# Tuning an antibody Fv against a Flavobacteriaceae SMI1/KNR4 protein

The target is an SMI1/KNR4 family (SUKH-1) protein from Flavobacteriaceae, possibly just one domain of it. The site spans helices, strands and loops, with many acidic side chains, several hydrophobic ones and a glycine-rich stretch.

Target sequence: MIKYEYLKEFEGNSGITSEKLSFLKLPERLPEDYIELLKQFNGGEGEVGEEYLVLHKADELIEINKDIEIAKFDKNIFVIGSNGGGEFVAIDFRNEKPIYILIPFIFEYDAIIELGSNIDELFERIYTVGFFE

Starting Fv: VH: EVQLQESGPSLVKPSQTLSLTCSVTGDSKSKYHVSWIRKFPGNKLEYMGYINYRGYTAYHPSLKSRISITRDTSKNQYYLQLNSVTTEDTATYYCARKSDFYWGQGTSVTVSS VL: DIVLTQSPATLSVTPGDSVSLSCRASQSVYGYLHWYQQKSHESPRLLIKYASTLASGIPSRFSGSGSGTDFTLSINSVETEDFGMYFCQQGLFAPFTFGGGTKLEIK

Co-folded model of the target and the binder:
């Protein structure tokens, strides 16, 4: 799972119960490892290495995605957080296997950065090299 | 120990181009988003735009036709260019490192004949 | 554009008083609300990020609360170095916007 040293400065909220999660009607395409992360930490924020990471609470996800209008840009991108610096952290479903990505608040395909194929890779990437390489 | 320092002219004539420099020191990281913000007389703050580490820019829509934000990674410097200025562009201009919300000291610019 | 309305415009207090500053957004910004302090002749300094998270190096007498449209910055037992301007900023909807500020001054 995520190494403890990656989470040292990350303040996660209490995990959401499976019951509460089932009522939220989140997209069924969400990867299981992300769903398990929500059960461990229901969002949170803090430093991961030299970067800042914000992850949204499960009950905010649907409305945030609606309000920022990500589906008008691409219906296969689902925002789960931000880097605190003007980019969202999202899950990209455009291909058969979902990928965690960074995308600017002003949406552009050319500016998308792939971060990893699972939660463990996401945190390791942020911790060891950061969002931008 | 990170420091951001704005520099440039304090007086610019209408219709000219305002050019400002943001110098970043005290940090070995090259992976910054740098934003430009200005504070008008009367304490109104306006977010002008940013440039990310990869060189991508995003601008306030009202400024998009006349703003340019660029950088020189070898000098760790970031540049603001604002074309066709008017007296309404008189403000204190700040650069900021968005991810940690650190602001430079600001530089006062007056646009006047 | 999201309008952030700060109140009061000016708040006069004696050191040792506890105060609350309000920021109201014209639509929900969820938790994407940040608070800055700007003292005379200084640049803005981040106090609170994401509604309630105290920024590094900020004294614990500062706290933030709220979500959605209504946000509060609280200062418990104001000190003389706290006088100055306070701004809120939303960071969810482009273009990002700031409130008009609250001036905290000595009575």
């Amino acid at each position: 799972m995520i190494k403890y040293e990656y989470l040292k400065e990350f303040e996660g909220n209490s995990g959401i119960t499976s019951e509460k999660l089932s009522f939220l009607k989140l997209p069924e395409r969400l990867p299981e490892d992300y769903i398990e992360l929500l059960k461990q930490f229901n969002g949170g924020e803090g430093e991961v290495g030299e970067e800042y990471l914000v992850l949204h609470k499960a009950d905010e996800l649907i409305e945030i995605n609606k309000d920022i209008e990500i589906a008008k840009f691409d219906k296969n991108i689902f925002v789960i957080g931000s880097n605190g610096g003007g980019e969202f952290v999202a899950i990209d479903f455009r291909n058969e296997k979902p990928i965690y990505i960074l995308i600017p608040f002003i949406f552009e395909y050319d500016a998308i950065i792939e971060l990893g194929s699972n939660i463990d890779e996401l945190f390791e990437r942020i911790y060891t090299v950061g969002f931008f390489e | 120990e990170v420091q951001l320092q704005e520099s440039g002219p304090s007086l610019v004539k209408p219709s000219q181009t305002l050019s400002l420099t943001c110098s970043v020191t005290g940090d070995s990281k090259s992976k910054y988003h740098v934003s430009w913000i200005r504070k008008f007389p009367g304490n109104k703050l306006e977010y002008m735009g940013y440039i990310n580490y990869r060189g991508y820019t995003a601008y306030h829509p009202s400024l998009k036709s006349r703003i340019s934000i660029t950088r020189d990674t070898s000098k760790n410097q970031y540049y603001l260019q604002l074309n066709s200025v008017t007296t309404e562009d008189t403000a204190t201009y700040y650069c900021a490192r968005k991810s940690d919300f650190y602001w430079g000291q600001g530089t006062s610019v007056t646009v006047s004949s | 554009d999201i309008v952030l309305t700060q109140s009061p415009a000016t708040l006069s207090v004696t050191p040792g008083d506890s105060v609350s500053l309000s920021c109201r957004a014209s639509q929900s910004v969820y938790g994407y609300l940040h608070w800055y302090q700007q003292k005379s002749h200084e640049s803005p300094r981040l106090l609170i990020k994401y509604a309630s998270t105290l920024a590094s190096g900020i004294p614990s007498r500062f706290s933030g609360s709220g979500s959605g449209t209504d946000f509060t910055l609280s200062i418990n037992s104001v000190e003389t170095e706290d006088f100055g301007m306070y701004f809120c900023q939303q960071g969810l909807f482009a273009p990002f916007t700031f409130g008009g500020g609250t001036k905290l001054e000595i009575k």

HC and LC mark the binder's heavy and light chains, each numbered sequentially, and residues without either label belong to the target. All structures and binding outcomes here are computed, not measured. Each round is built on and compared with the parent, meaning the best design so far.

## Round 1: LC Tyr30→Pro

Against the target, LC Tyr30→Pro makes for a much worse predicted binder. In the parent, this CDR-L1 tyrosine lies against Glu63 and Ile64 on a target helix, hydrogen bonding to Asp67 and the Glu63 backbone. The variant has no reliable pose to inspect, but proline lacks both the reach and the hydroxyl, and it may also distort the loop.

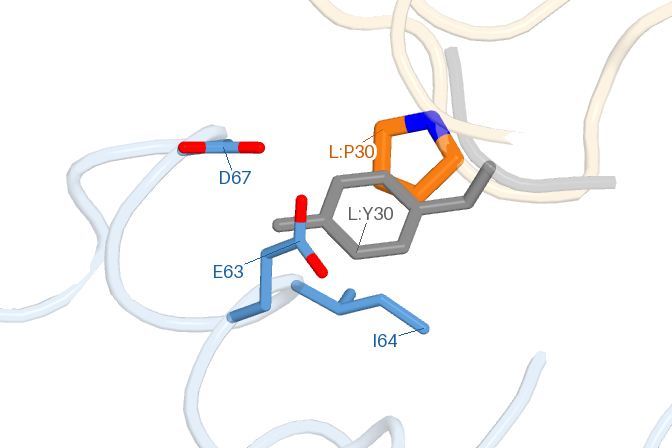
LC Tyr30→Pro beside Glu63, Ile64 and Asp67, with the old side chain gray, the new one orange and target residues blue. Dashes in these pictures mark polar contacts in a single prediction; the text counts only contacts that most of the models share.

## Round 2: LC Tyr30→Thr

If LC Tyr30→Thr were made, binding would probably be badly compromised. Threonine keeps a hydroxyl, yet the complex cannot be modelled with confidence. My inference is that the hydroxyl needs the long aromatic side chain to carry it out to Asp67 while covering Ile64.

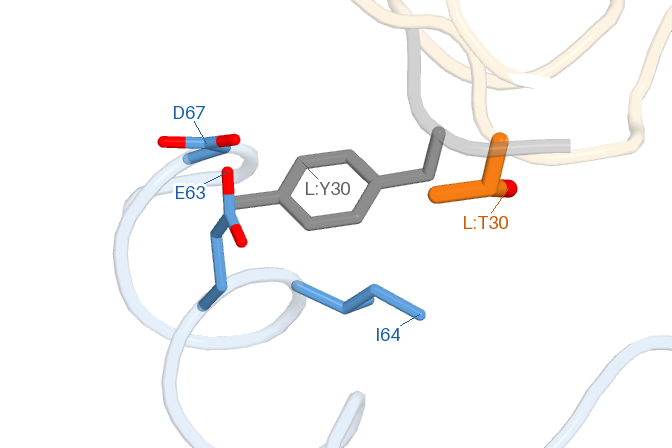
LC Tyr30→Thr with target Glu63, Ile64 and Asp67.

## Round 3: LC Tyr50→Lys

The LC Tyr50→Lys variant's predicted binding falls far below the parent's. The CDR-L2 tyrosine rests on the strand residues Glu45, Tyr52 and Val54, while the lysine version finds no convincing placement. A positive charge near Glu45 looks attractive, but this patch probably needs nonpolar cover more than a charge partner.

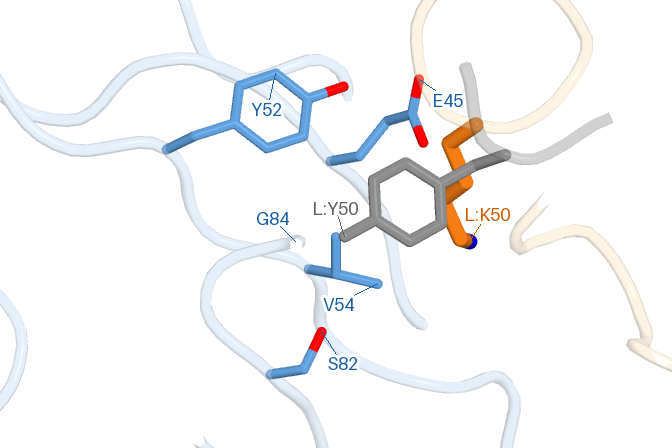
LC Tyr50→Lys among Glu45, Tyr52, Val54, Ser82 and Gly84.

## Round 4: HC Lys31→Tyr + HC Arg54→Phe + LC Phe93→Leu

The predicted verdict on HC Lys31→Tyr + HC Arg54→Phe + LC Phe93→Leu is a large loss. In the parent, HC Lys31 (CDR-H1) hydrogen bonds to the Val129 backbone, HC Arg54 (CDR-H2) leans on Ile113, and LC Phe93 (CDR-L3) covers Asp67 and Ile68. Giving up positive charges against an acidic target could hurt, as could shrinking the phenylalanine. With simultaneous replacements and no trustworthy pose, the blame can't be assigned.

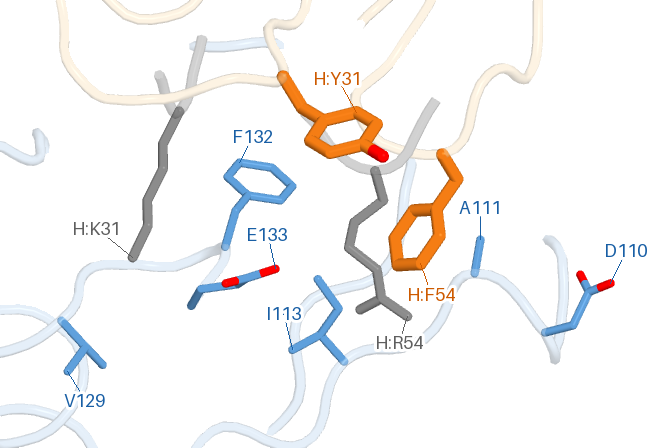
HC Arg54→Phe and HC Lys31→Tyr with Asp110, Ala111, Ile113, Val129, Phe132 and Glu133.

## Round 5: HC Phe101→Tyr

Assuming the binder acquires HC Phe101→Tyr, the complex is expected to be far less stable. This CDR-H3 phenylalanine only grazes Gly84, so its target contacts don't explain why the pose becomes uncertain. Perhaps the added hydroxyl is unwelcome in the antibody's own packing.

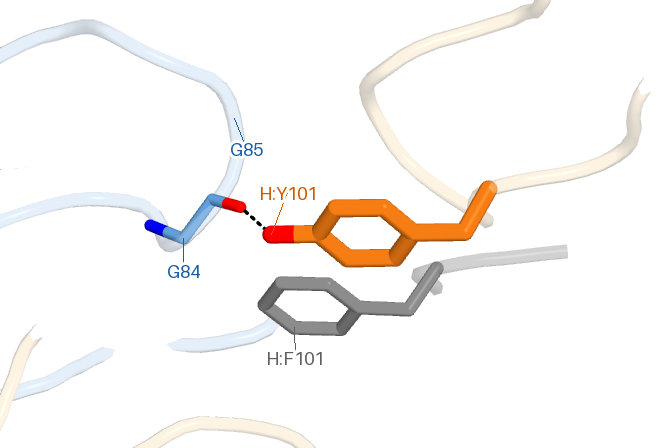
HC Phe101→Tyr near Gly84 and Gly85.

## Round 6: LC Lys49→His + LC Gly91→Asn + LC Leu92→Phe

Together, LC Lys49→His + LC Gly91→Asn + LC Leu92→Phe make for a much poorer binder in the prediction. The parent's framework residue LC Lys49 sits against Tyr52, while in CDR-L3, LC Gly91 brushes Phe105 and LC Leu92 nestles against Ile68 and Phe88. No dependable complex emerges for the variant. Extra bulk may crowd CDR-L3, and histidine gives up most of lysine's charge, but neither effect is isolated.

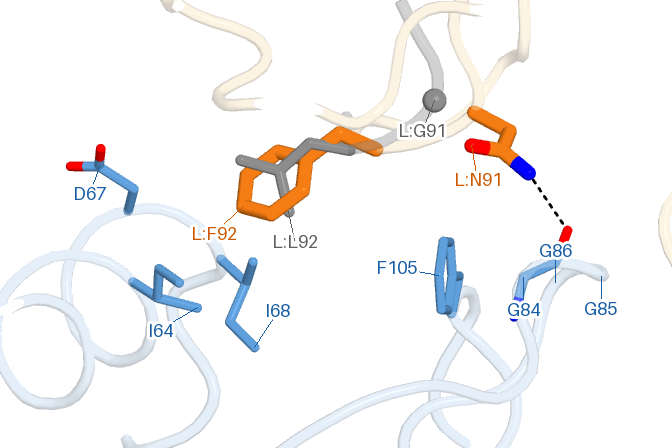
LC Leu92→Phe and LC Gly91→Asn with Ile64, Asp67, Ile68, Gly84, Gly85, Gly86 and Phe105.

## Round 7: HC Phe101→Thr

With HC Phe101→Thr, binding would probably be compromised, though less severely than with tyrosine. Again the pose is unreliable, and losing a glancing contact with Gly84 hardly accounts for it. Both replacements introduce a hydroxyl, which suggests that this position prefers a nonpolar side chain.

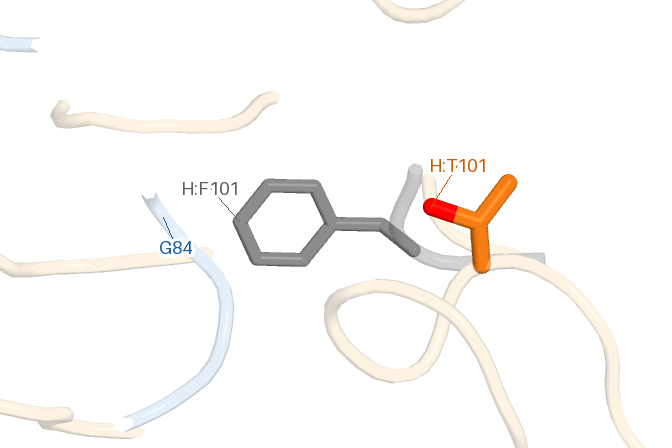
HC Phe101→Thr next to Gly84.

## Round 8: HC Asn52→Phe

The HC Asn52→Phe variant is predicted to underperform the parent by a wide margin. The CDR-H2 asparagine tucks against Phe132, so an aromatic partner might seem natural, but the variant cannot be placed confidently. The ring may simply be too large for the space.

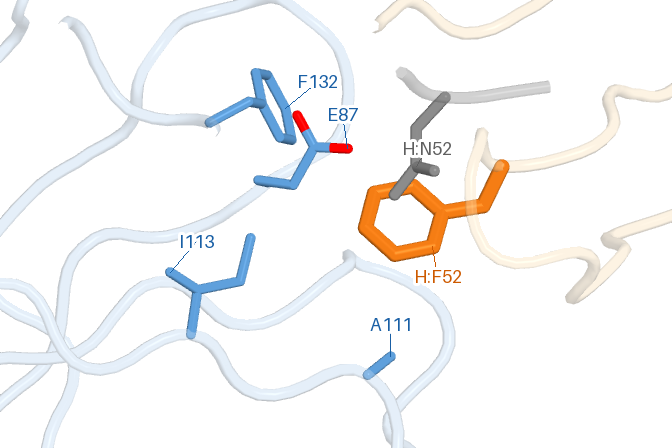
HC Asn52→Phe with Glu87, Ala111, Ile113 and Phe132.

## Round 9: LC Tyr50→Ile

For LC Tyr50→Ile, the computed verdict is a gain. Isoleucine keeps the contacts with Glu45 and Val54, lets go of Tyr52 and reaches Gly84. Taken with the lysine result, this suggests a patch that wants hydrophobic cover and suits a compact, branched side chain.

The heavy chain's contacts shift too, and may contribute. HC Lys31 moves its backbone hydrogen bond from Val129 to Glu133, HC Tyr50 meets Phe105, HC Tyr53 meets Ile113, and HC Lys29 leaves Glu50. This design becomes the parent.

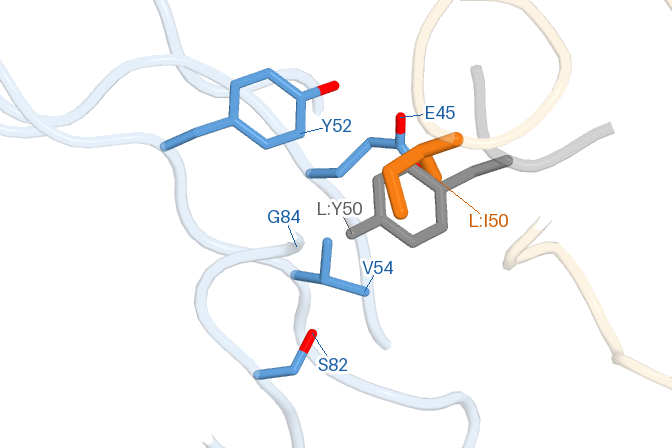
LC Tyr50→Ile among Glu45, Tyr52, Val54, Ser82 and Gly84.

## Round 10: LC Phe96→Tyr

Should the binder acquire LC Phe96→Tyr, the modelled complex is much less stable. The CDR-L3 ring still meets Phe105 and even adds a hydrogen bond to the Gly86 backbone, while HC Lys31 loses its bond to Glu133. The contacts alone don't explain so large a drop. Burying the hydroxyl may cost more than its new bond repays, and the parent stays.

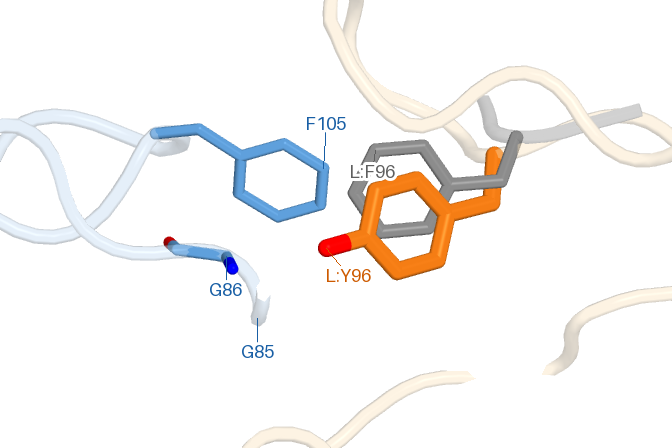
LC Phe96→Tyr beside Gly85, Gly86 and Phe105.

## Round 11: HC Arg54→Ile + LC Tyr30→Val + LC Ala94→Tyr

The combination HC Arg54→Ile + LC Tyr30→Val + LC Ala94→Tyr yields a far worse predicted binder. In the current parent, HC Arg54 contacts Asp110 and Ala111 and hydrogen bonds to the Asp110 backbone. LC Tyr30 lies on Glu60 and Ile64 and bonds to Asp67, and LC Ala94 in CDR-L3 touches Phe105.

No credible pose survives. The first rounds make the loss of LC Tyr30 a reasonable suspect, but removing the arginine or enlarging the alanine could matter too.

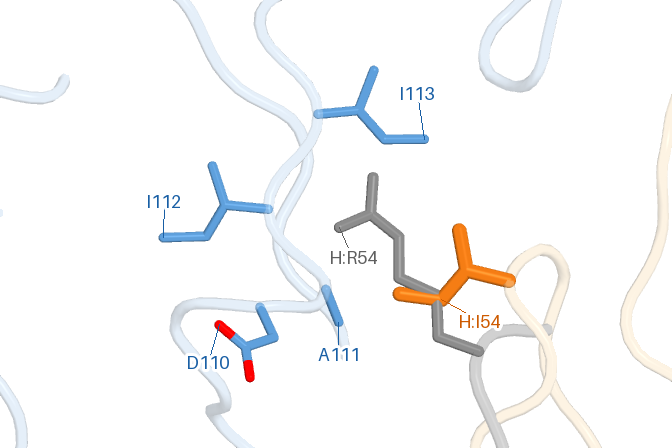
HC Arg54→Ile with Asp110, Ala111, Ile112 and Ile113.

## Round 12: LC Tyr32→Met

If LC Tyr32→Met were made, binding would likely suffer heavily. This CDR-L1 tyrosine hydrogen bonds to His56 and Ser82 and rests against the serine. Methionine touches Gly84 instead, and LC His34 gains a bond to the Gly84 backbone. That apparently cannot make up for the tyrosine's polar contacts.

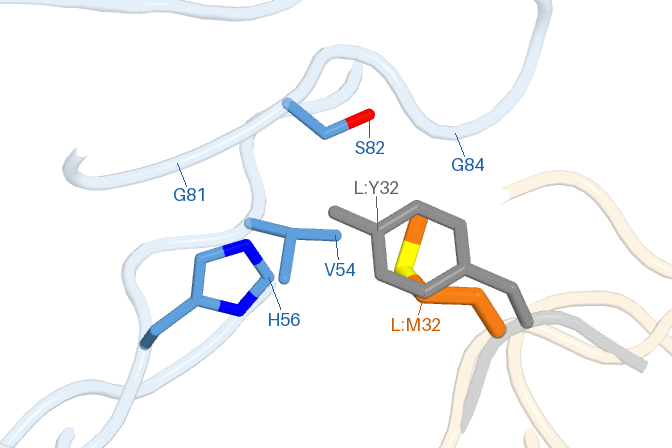
LC Tyr32→Met among Val54, His56, Gly81, Ser82 and Gly84.

## Round 13: HC Tyr56→Phe + HC Lys98→Arg + HC Phe101→Leu

The HC Tyr56→Phe + HC Lys98→Arg + HC Phe101→Leu variant outperforms the parent in predicted binding. In CDR-H2, HC Phe56 stays against Asp110 without the tyrosine's hydrogen bond. In CDR-H3, HC Lys98 lay on Gly85, whereas the arginine lightly touches Glu51 and Tyr52. HC Leu101 trades the faint Gly84 contact for no consistent contact at all.

These contacts don't explain the gain, and no single replacement can take the credit. Arginine may suit the acidic surroundings, and leucine fits the idea of keeping HC position 101 nonpolar. All three carry forward into the new parent.

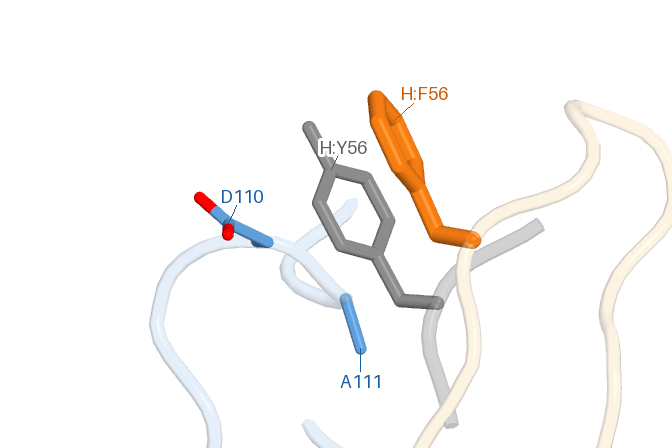
HC Tyr56→Phe near Asp110 and Ala111, with the old binder laid onto the new pose.

## Round 14: LC Tyr32→Phe

The prediction for LC Tyr32→Phe comes out as a large loss. Phenylalanine still lies against His56 and Ser82 and adds Val54 and Gly84, but the hydrogen bonds are gone. Elsewhere, LC Lys49 gains a salt bridge to Glu47, HC Phe56 meets Ala111 and LC Phe96 meets Gly85.

Since only the hydroxyl is removed, and methionine also fares badly, the bonds to His56 and Ser82 appear to matter more than all that extra contact. The parent keeps its tyrosine.

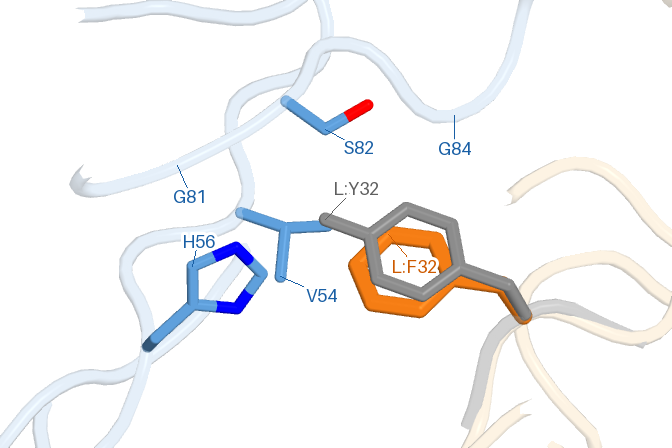
LC Tyr32→Phe among Val54, His56, Gly81, Ser82 and Gly84.

## Round 15: HC Tyr53→Pro

Assuming the binder acquires HC Tyr53→Pro, the complex is expected to be more stable. The CDR-H2 tyrosine touches Ile113 and Phe132; proline keeps Phe132, and neighboring HC Arg54 takes over Ile113. HC Lys31 gains a salt bridge to Glu50 and HC Tyr50 a hydrogen bond to the Gly86 backbone, while LC Thr53 loses its bond to Tyr52. Proline may hold the loop in a shape that serves its neighbors, and the replacement is kept.

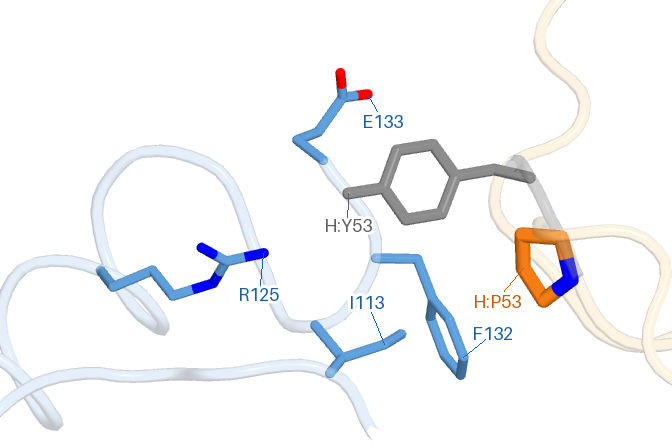
HC Tyr53→Pro with Ile113, Arg125, Phe132 and Glu133.

## The resulting design

The best design overall comes from round 15 and carries LC Tyr50→Ile + HC Tyr53→Pro + HC Tyr56→Phe + HC Lys98→Arg + HC Phe101→Leu. Its interface is modelled confidently, and it is predicted to bind far better than the starting Fv.

Final Fv: VH: EVQLQESGPSLVKPSQTLSLTCSVTGDSKSKYHVSWIRKFPGNKLEYMGYINPRGFTAYHPSLKSRISITRDTSKNQYYLQLNSVTTEDTATYYCARRSDLYWGQGTSVTVSS VL: DIVLTQSPATLSVTPGDSVSLSCRASQSVYGYLHWYQQKSHESPRLLIKIASTLASGIPSRFSGSGSGTDFTLSINSVETEDFGMYFCQQGLFAPFTFGGGTKLEIK

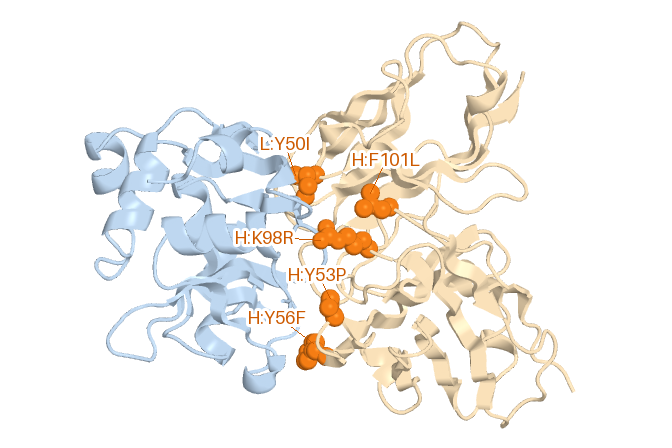
The final complex, target pale blue and binder pale orange, with side chains that differ from the start as orange spheres.

## What this target wants

The predictions favor tyrosine at LC 30, reaching across the helix to Asp67, and at LC 32, bonding to His56 and Ser82. They favor nonpolar side chains at LC 50, where isoleucine covers Val54, and at LC 96, where phenylalanine meets Phe105. Around Phe132, compact HC Asn52 and HC Pro53 do best among the residues tried.

The final model also has LC Leu92 and LC Phe93 on Ile68, HC Phe56 on Pro104, Glu108 and Ala111, and HC His33 bonded to Glu87. Salt bridges join HC Lys31 to Glu50, HC Arg98 to Glu51 and LC Lys49 to Glu47. HC Arg54 covers Ile113 and Phe132, although it sits near the like-charged Arg125. None of these binder positions is tested alone, so their individual worth is less certain.

The predictions argue against shortening LC Tyr30, removing the hydroxyl of LC Tyr32, putting lysine at LC 50 or a bulky ring at HC 52, and introducing a hydroxyl at LC 96 or HC 101.